Student: What is the target, and where does the binder sit?

Tutor: It is an ArsR/SmtB family metalloregulator, a transcription factor from Gammaproteobacteria. The antibody Fv sits on a mostly helical surface that includes a short loop.

Student: Here is the target sequence: MASHAVELLKAMANEWRLMILCQLADGEKTVSELQSILGLSQSALSQHLAVLRRERVVSARKHAQSVSYSLAGEAAPKVMHTLHEVFCEAQGGE

And the starting design: VH: DVQLVESGGGLVQPGGSRKLSCAASGFTFSDYHMHWVRQAPEMGLEWVAYINDDGNTTYYGDTVKGRFTISRDNPKNTLFLQMTSLRSEDTAMYYCARQKVYDGPKPQWFDYWGQGTSVTVSS VL: NIMLTQSPSSLAVSAGERVTMSCKSTQSHLYGSIFPNLLAWYQQKPGQSPKLLIYWTSNRASGVPDRFTGSGSGTDFTLTINSVQPEDLAVYYCHQNDVPPTFGGGTKLEIK

The predicted pose of the binder on its target:
């Protein structure tokens, strides 16, 4: 239990991976869309997605010539929601 | 000195085809994702197409999808836009723009643009 | 698609005045307080191609004078020029980098 939670948090604790998760919270995106948005190298994006996929934070869907990613499971969305409320309160509540 | 030089524009009839080129120099071309952005006369900017640094990932704007093809030749430092089935609304100045491949905390966008090449679609 | 609406469409000011222009998007990202929109501002002087001014809402690009500042969050963003100079005569475009990337319609700045 505790080691699984730590691995989830480690997967999310990176500026690029958190940005990927924020983008996917708005809906499924192809790899080419994510790369266009983020401006990462293909190898760097693939490595970040692999980390997220290994921890089951995202899932991949293949369709013909493209691969799309979406958020997976309930844990990462709940963590992101908590982070959003914390930073929204810090900015708005003062 | 960084340069991006577009060429291949000109007058073309509706339904015609045209291939634009963008020659890059003064930087490592393969370190950059590349874009085409267009601007109709007296109008704003419209993003057209994207190709990644390796040339194997592309994405197109809805108004050009299926008609335009972006490509690049990294050994020759050249970006291309193959346009087909041209329409009057494709009349514009076409810019190529670079985007640094960047693994840092804050990506930058189109930090350098070419001077543009004009395409006029008219009978 | 995310649309960007810029206002005003044009304005004229005297050199030395402070100028603020607005860019509003049709959508906020669900978790925008964590990572806000990748919003950029470009300057296009007459007869020239666009030049990057601001990226990621508030960061000045290399070589951009301190008088240019960007700010905003959620759906509302602004570009401010603290003391307008004659060379700032241009059209200013905001740009968001979601899919597809889109530009605002521009704000034309003229110097009286």
């Amino acid at each position: 239990m505790a080691s699984h939670a730590v691995e989830l948090l480690k997967a999310m604790a990176n500026e690029w991976r958190l940005m990927i998760l924020c983008q996917l919270a708005d809906g499924e995106k192809t790899v080419s869309e994510l790369q266009s948005i983020l401006g990462l190298s293909q190898s760097a994006l693939s490595q970040h997605l692999a980390v997220l996929r290994r921890e089951r934070v995202v899932s991949a869907r293949k369709h013909a010539q493209s691969v799309s990613y979406s958020l997976a499971g309930e844990a990462a969305p709940k963590v992101m929601h908590t982070l959003h409320e914390v930073f929204c309160e810090a900015q708005g509540g003062e | 000195d960084v340069q991006l030089v577009e060429s291949g524009g000109g007058l073309v009839q509706p339904g015609g085809s045209r291939k634009l080129s963008c020659a890059a120099s003064g930087f490592t071309f393969s370190d950059y994702h590349m874009h085409w952005v267009r601007q109709a006369p007296e109008m704003g900017l419209e993003w057209v197409a994207y190709i990644n640094d390796d040339g194997n990932t592309t994405y197109y704007g809805d108004t050009v999808k299926g008609r335009f093809t972006i490509s690049r030749d990294n050994p020759k430092n050249t970006l291309f836009l193959q346009m087909t089935s041209l329409r009057s609304e494709d009349t514009a100045m076409y810019y190529c723009a670079r985007q640094k491949v960047y693994d840092g905390p804050k990506p930058q966008w189109f930090d350098y643009w070419g001077q543009g090449t004009s395409v006029t679609v008219s009978s | 698609n995310i649309m960007l609406t810029q206002s005003p469409s044009s304005l004229a000011v005297s050199a030395g005045e402070r100028v603020t222009m607005s860019c509003k998007s049709t959508q906020s990202h669900l978790y925008g307080s964590i990572f806000p929109n990748l919003l950029a501002w470009y300057q296009q002087k007459p007869g020239q191609s666009p030049k990057l001014l601001i990226y990621w809402t508030s960061n000045r690009a290399s070589g951009v004078p301190d008088r240019f500042t960007g700010s905003g969050s959620g759906t509302d963003f602004t570009l401010t020029i603290n003391s307008v100079q004659p060379e700032d005569l241009a059209v200013y475009y905001c740009h968001q980098n979601d899919v597809p990337p889109t530009f605002g319609g521009g704000t034309k700045l003229e110097i009286k």

Tutor: Numbering runs sequentially along each chain. Binder residues carry VH or VL, and unlabelled residues are the target's. All structures and binding effects here come from computation, not measurement.

Student: My claim is that the VL P101R variant and the starting design bind about equally. True or false?

Tutor: True, as predicted. In CDR-L3, proline has no steady contact, whereas arginine packs against S36 and hydrogen-bonds to its side chain and backbone. VH Y102 loses its backbone bond to G39 and VL W56 leaves M19, perhaps offsetting the gain. The starting design remains the working design.

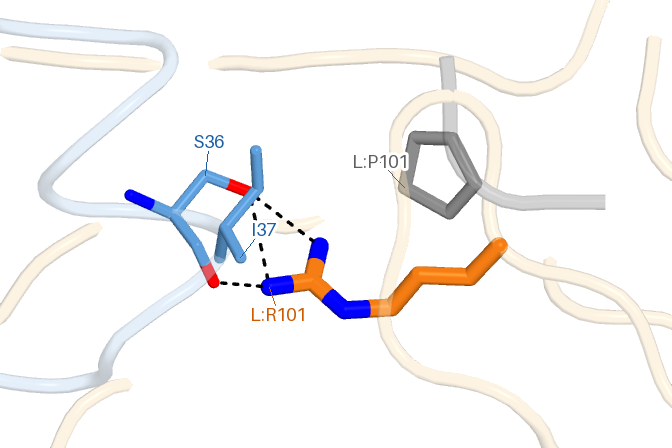
VL P101R near S36 and I37, with the old side chain gray, the new one orange and target residues blue. Dashes in these pictures mark polar contacts in a single prediction; a bond that most other predictions lack is treated as absent in the text.

Student: Does VH Y50F compromise binding?

Tutor: No, it is a predicted improvement. This CDR-H2 tyrosine packs against S36, and phenylalanine rests on Q35 as well. Nearby, VH N52 gains a hydrogen bond to Q42, and VH T57 to Q35. Losing the hydroxyl may let the ring settle better against the helix. The working design takes this mutation.

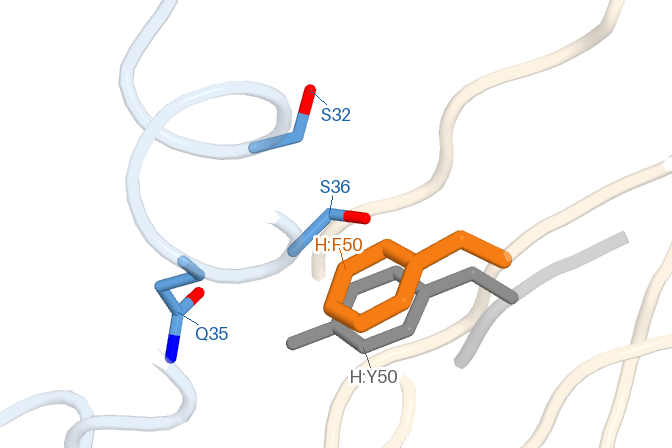
VH Y50F beside S32, Q35 and S36.

Student: Does VH H33N do anything to binding at all?

Tutor: Yes, it weakens predicted binding. The CDR-H1 histidine lies against G39 and hydrogen-bonds to the L40 backbone. Asparagine only grazes Q35 and G39, and seems too short to replace the ring. Histidine stays.

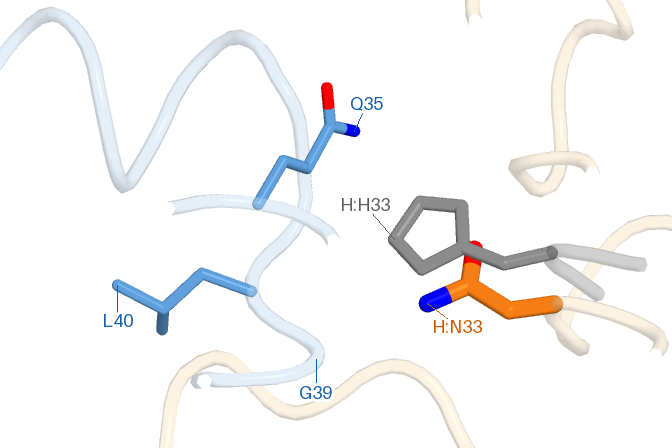
VH H33N beside Q35, G39 and L40.

Student: Suppose VH D54G were present. Would this be a poorer binder?

Tutor: No, it is expected to be about as good. The CDR-H2 aspartate only brushes Q42, and glycine has no steady contact, so there is probably little to lose. VH N56 picks up a bond to Q42, but the working design is unchanged.

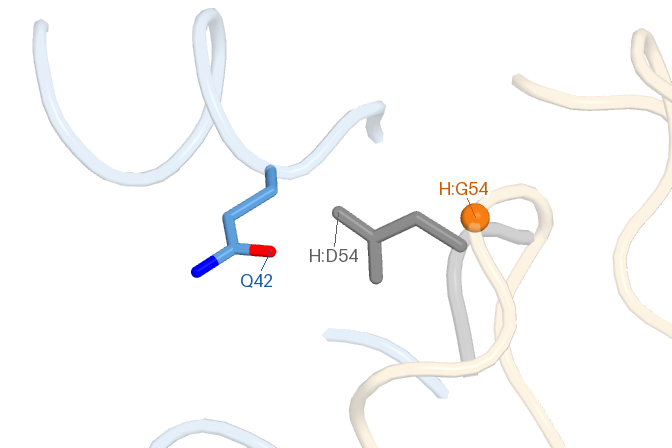
VH D54G near Q42.

Student: True or false: VL Y31H makes a weaker binder.

Tutor: True, it is predicted to be weaker. This CDR-L1 tyrosine packs against A25, M80, H81 and H84 and hydrogen-bonds to the P77 backbone. Histidine merely skims D26, and neighboring CDR-L1 bonds to D26 and H84 disappear. A smaller, more polar ring apparently suits this partly hydrophobic patch less well, so tyrosine stays.

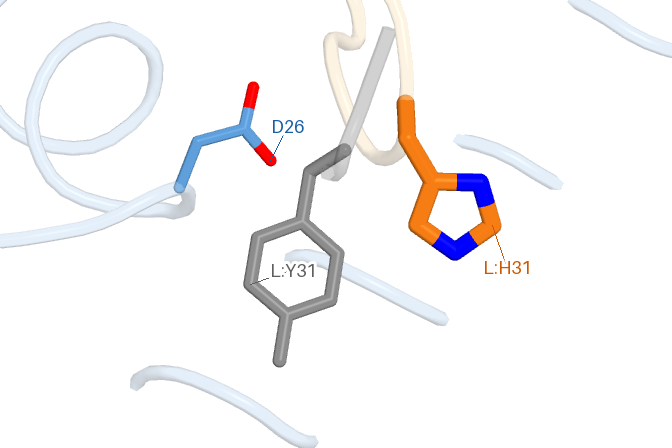
VL Y31H near D26, with the old binder overlaid on the new pose.

Student: I claim the VL S33I variant and the working design bind about equally.

Tutor: False; the variant is modelled to bind worse. Both side chains touch F87 and C88 from CDR-L1, but serine also hydrogen-bonds to the side chain and backbone of H84. Isoleucine has no hydroxyl to do that, and the loop also loses contacts with D26. Those losses plausibly explain why serine is retained.

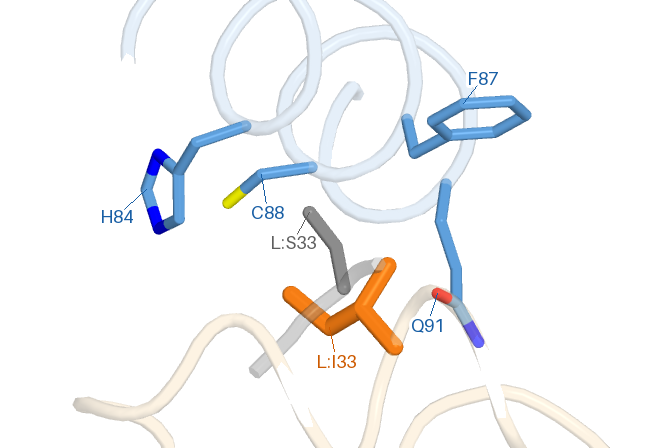
VL S33I beside H84, F87, C88 and Q91.

Student: Does VH Y102K compromise binding?

Tutor: Yes, in the prediction it does, so it is dropped. Tyrosine and lysine make the same backbone-to-backbone bond from CDR-H3 to G39, so the contacts don't explain the loss.

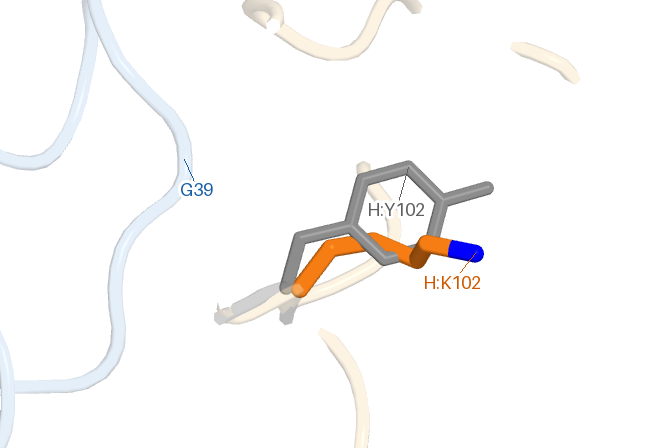
VH Y102K beside G39.

Student: Does VL P101R do anything now that VH F50 is present?

Tutor: Yes, it strengthens predicted binding and joins the working design. Proline hardly reaches S36, while the long arginine donates a hydrogen bond to its backbone. VH Y59 gains a bond to E33, VH N56 replaces VH N52 at Q42, and the earlier loss at G39 does not recur. The mutation's value seems to depend on its surroundings.

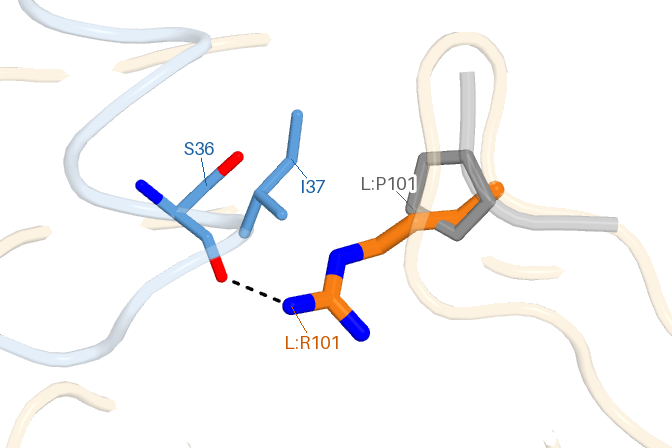
VL P101R beside S36 and I37.

Student: Suppose we had VH G104I. Would the binder be poorer?

Tutor: Yes, a poorer one is predicted. The CDR-H3 backbone bond to W16 survives, but VH D103 leaves L40 and VH Y59 loses its bond to E33, while other contacts form. The cause is unclear, though a branched side chain may restrict a loop shape that glycine allows. Glycine stays.

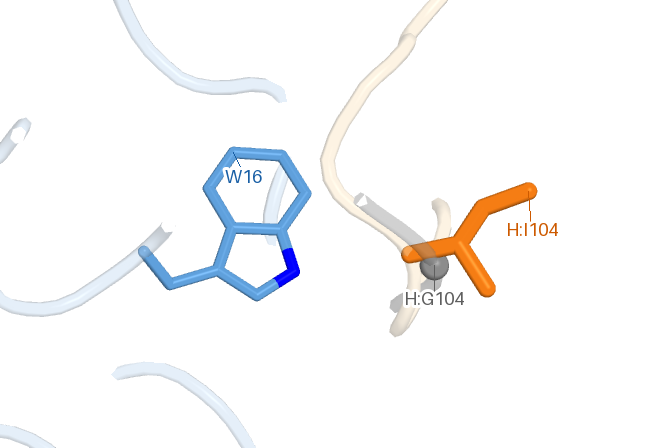
VH G104I beside W16.

Student: True or false: VH H33R weakens the binder.

Tutor: True, it is predicted to be far weaker and is discarded. Histidine packs against Q35 and G39 and bonds to the L40 backbone. The arginine variant cannot be placed with confidence, so its contacts are unknown. Since asparagine also fares worse, this spot may need histidine's particular size and shape.

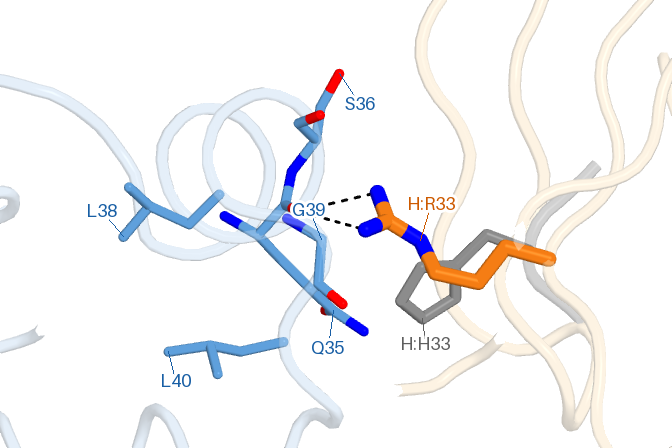
VH H33R near Q35, S36, L38, G39 and L40.

Student: I claim VL Y31F binds about as well as the working design.

Tutor: True, by prediction. Phenylalanine keeps tyrosine's packing on A25, M80 and H81, though not H84. Alongside the histidine result, this suggests that a large, mostly nonpolar ring matters more than the hydroxyl. With no gain, tyrosine remains.

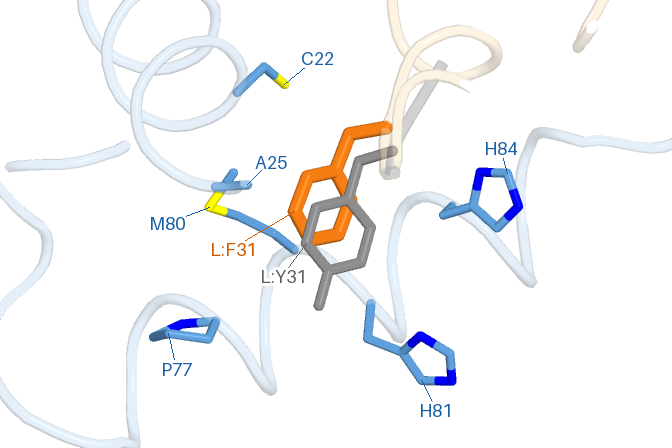
VL Y31F among C22, A25, P77, M80, H81 and H84.

Student: Does VL I34T compromise binding?

Tutor: No, its computed binding matches the working design, which stays as it is. This CDR-L1 isoleucine packs against M80, L83 and H84, while the smaller threonine only brushes L83, H84 and C88. VL F35 leaves M19, but VL D98 gains a bond to Q23, which may compensate.

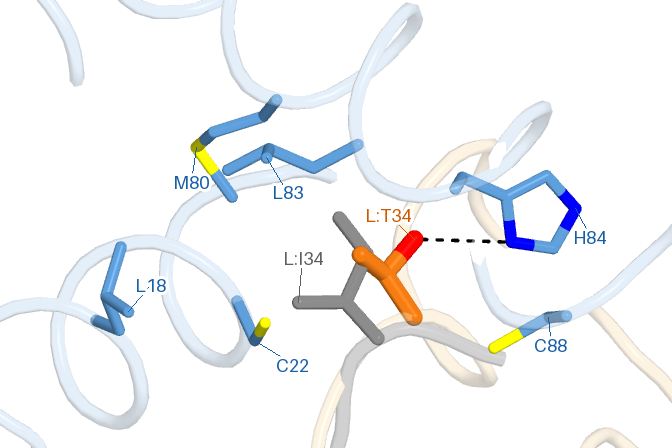
VL I34T among L18, C22, M80, L83, H84 and C88.

Student: Does VH Q99R make any difference?

Tutor: Yes, it strengthens predicted binding and is carried forward. The CDR-H3 glutamine only skims the stretch from S36 to G39. Arginine hydrogen-bonds to the backbones of S36 and I37, at a helix end where exposed carbonyls should welcome a positive donor. That apparently outweighs the contacts VL N97 and VL V99 lose with I37.

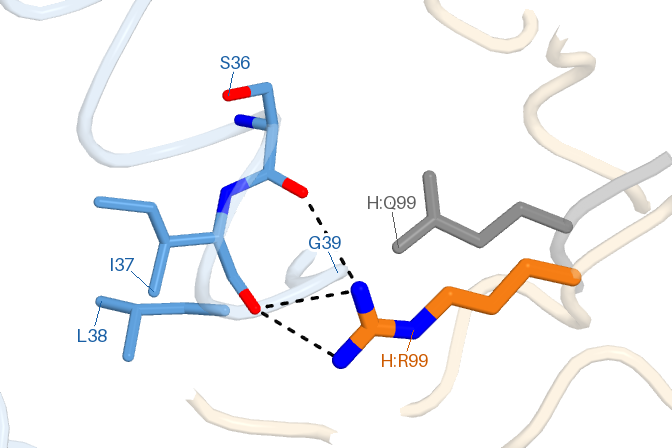
VH Q99R beside S36, I37, L38 and G39.

Student: Suppose VL I34N were present. Would binding be poorer?

Tutor: Yes, it is expected to be poorer, so isoleucine stays. Isoleucine now packs against L83, and asparagine has no steady contact. Threonine's branched shape and methyl group may suit this hydrophobic spot better than an amide does, although that variant predates VH R99.

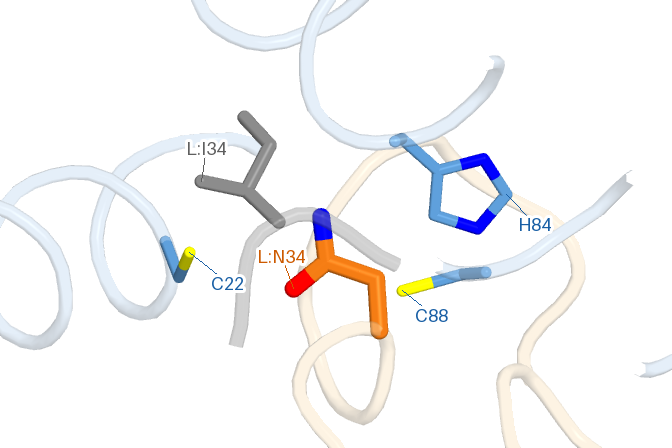
VL I34N near C22, H84 and C88, with the old binder overlaid on the new pose.

Student: True or false: VL N97V makes a weaker binder.

Tutor: False; predicted binding barely shifts. This CDR-L3 asparagine has already lost its bond to I37, and both it and valine only graze that residue, so little seems at stake. The mutation is not kept.

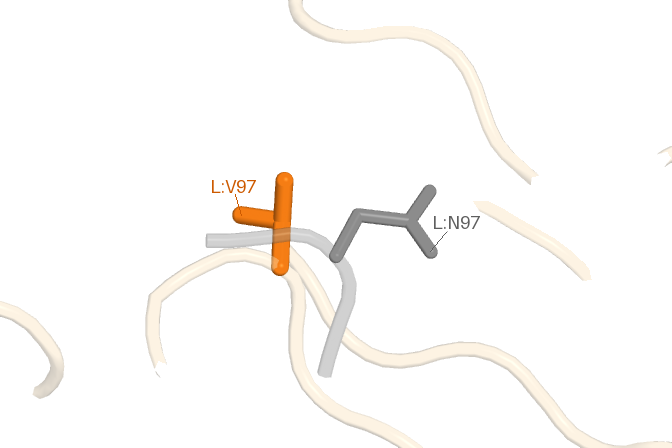
VL N97V, with no target residue close enough to show.

Student: I claim the VL S28N variant and the working design bind about equally.

Tutor: True, as modelled. The CDR-L1 serine has no steady contact and asparagine only brushes H84, as one might expect at the fringe of the interface. Serine stays.

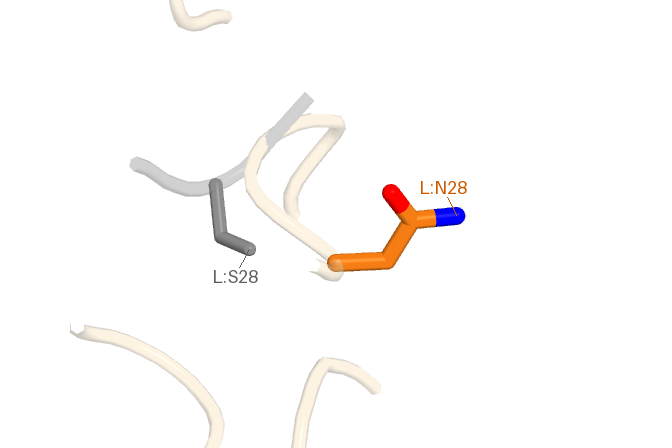
VL S28N, with the old binder overlaid on the new pose and no target residue close enough to show.

Student: Which design is best overall?

Tutor: The one carrying VH Y50F, VH Q99R and VL P101R. It is predicted to bind far better than the start, with a confidently modelled interface. Its sequence is: VH: DVQLVESGGGLVQPGGSRKLSCAASGFTFSDYHMHWVRQAPEMGLEWVAFINDDGNTTYYGDTVKGRFTISRDNPKNTLFLQMTSLRSEDTAMYYCARRKVYDGPKPQWFDYWGQGTSVTVSS VL: NIMLTQSPSSLAVSAGERVTMSCKSTQSHLYGSIFPNLLAWYQQKPGQSPKLLIYWTSNRASGVPDRFTGSGSGTDFTLTINSVQPEDLAVYYCHQNDVPRTFGGGTKLEIK

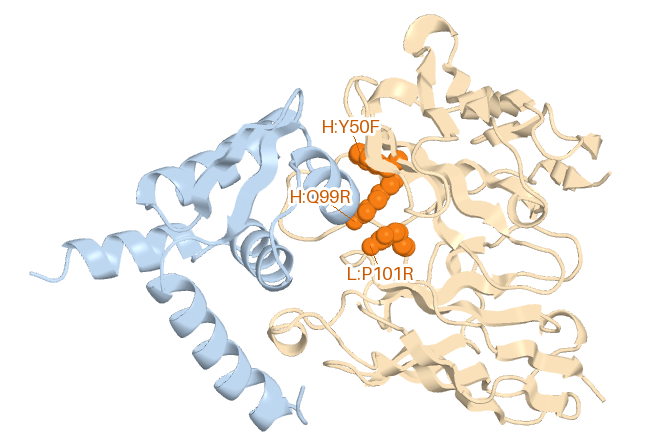
The final complex, with the target pale blue, the binder pale orange and the changed side chains as orange spheres.

Student: So what does this target want from a binder?

Tutor: Around Q35 to L40, the predictions favor a nonpolar ring at VH F50 and hydrogen-bond donors that reach the target's backbone, namely VH H33 and VH R99. VL R101 also helps once VH F50 is present, though it shows no steady contact in the final model. CDR-H3 holds G39 and W16 through its own backbone, and does better keeping VH Y102 and VH G104.

On the patch around C22, M80, L83 and H84, they favor tyrosine or phenylalanine at VL 31, a small hydroxyl side chain at VL 33, and isoleucine at VL 34, with threonine tolerated. VH 54, VL 28 and VL 97 accept the substitutions tried, without gain.

They argue against arginine at VH 33 above all, and against asparagine there, lysine at VH 102, isoleucine at VH 104 or VL 33, histidine at VL 31 and asparagine at VL 34.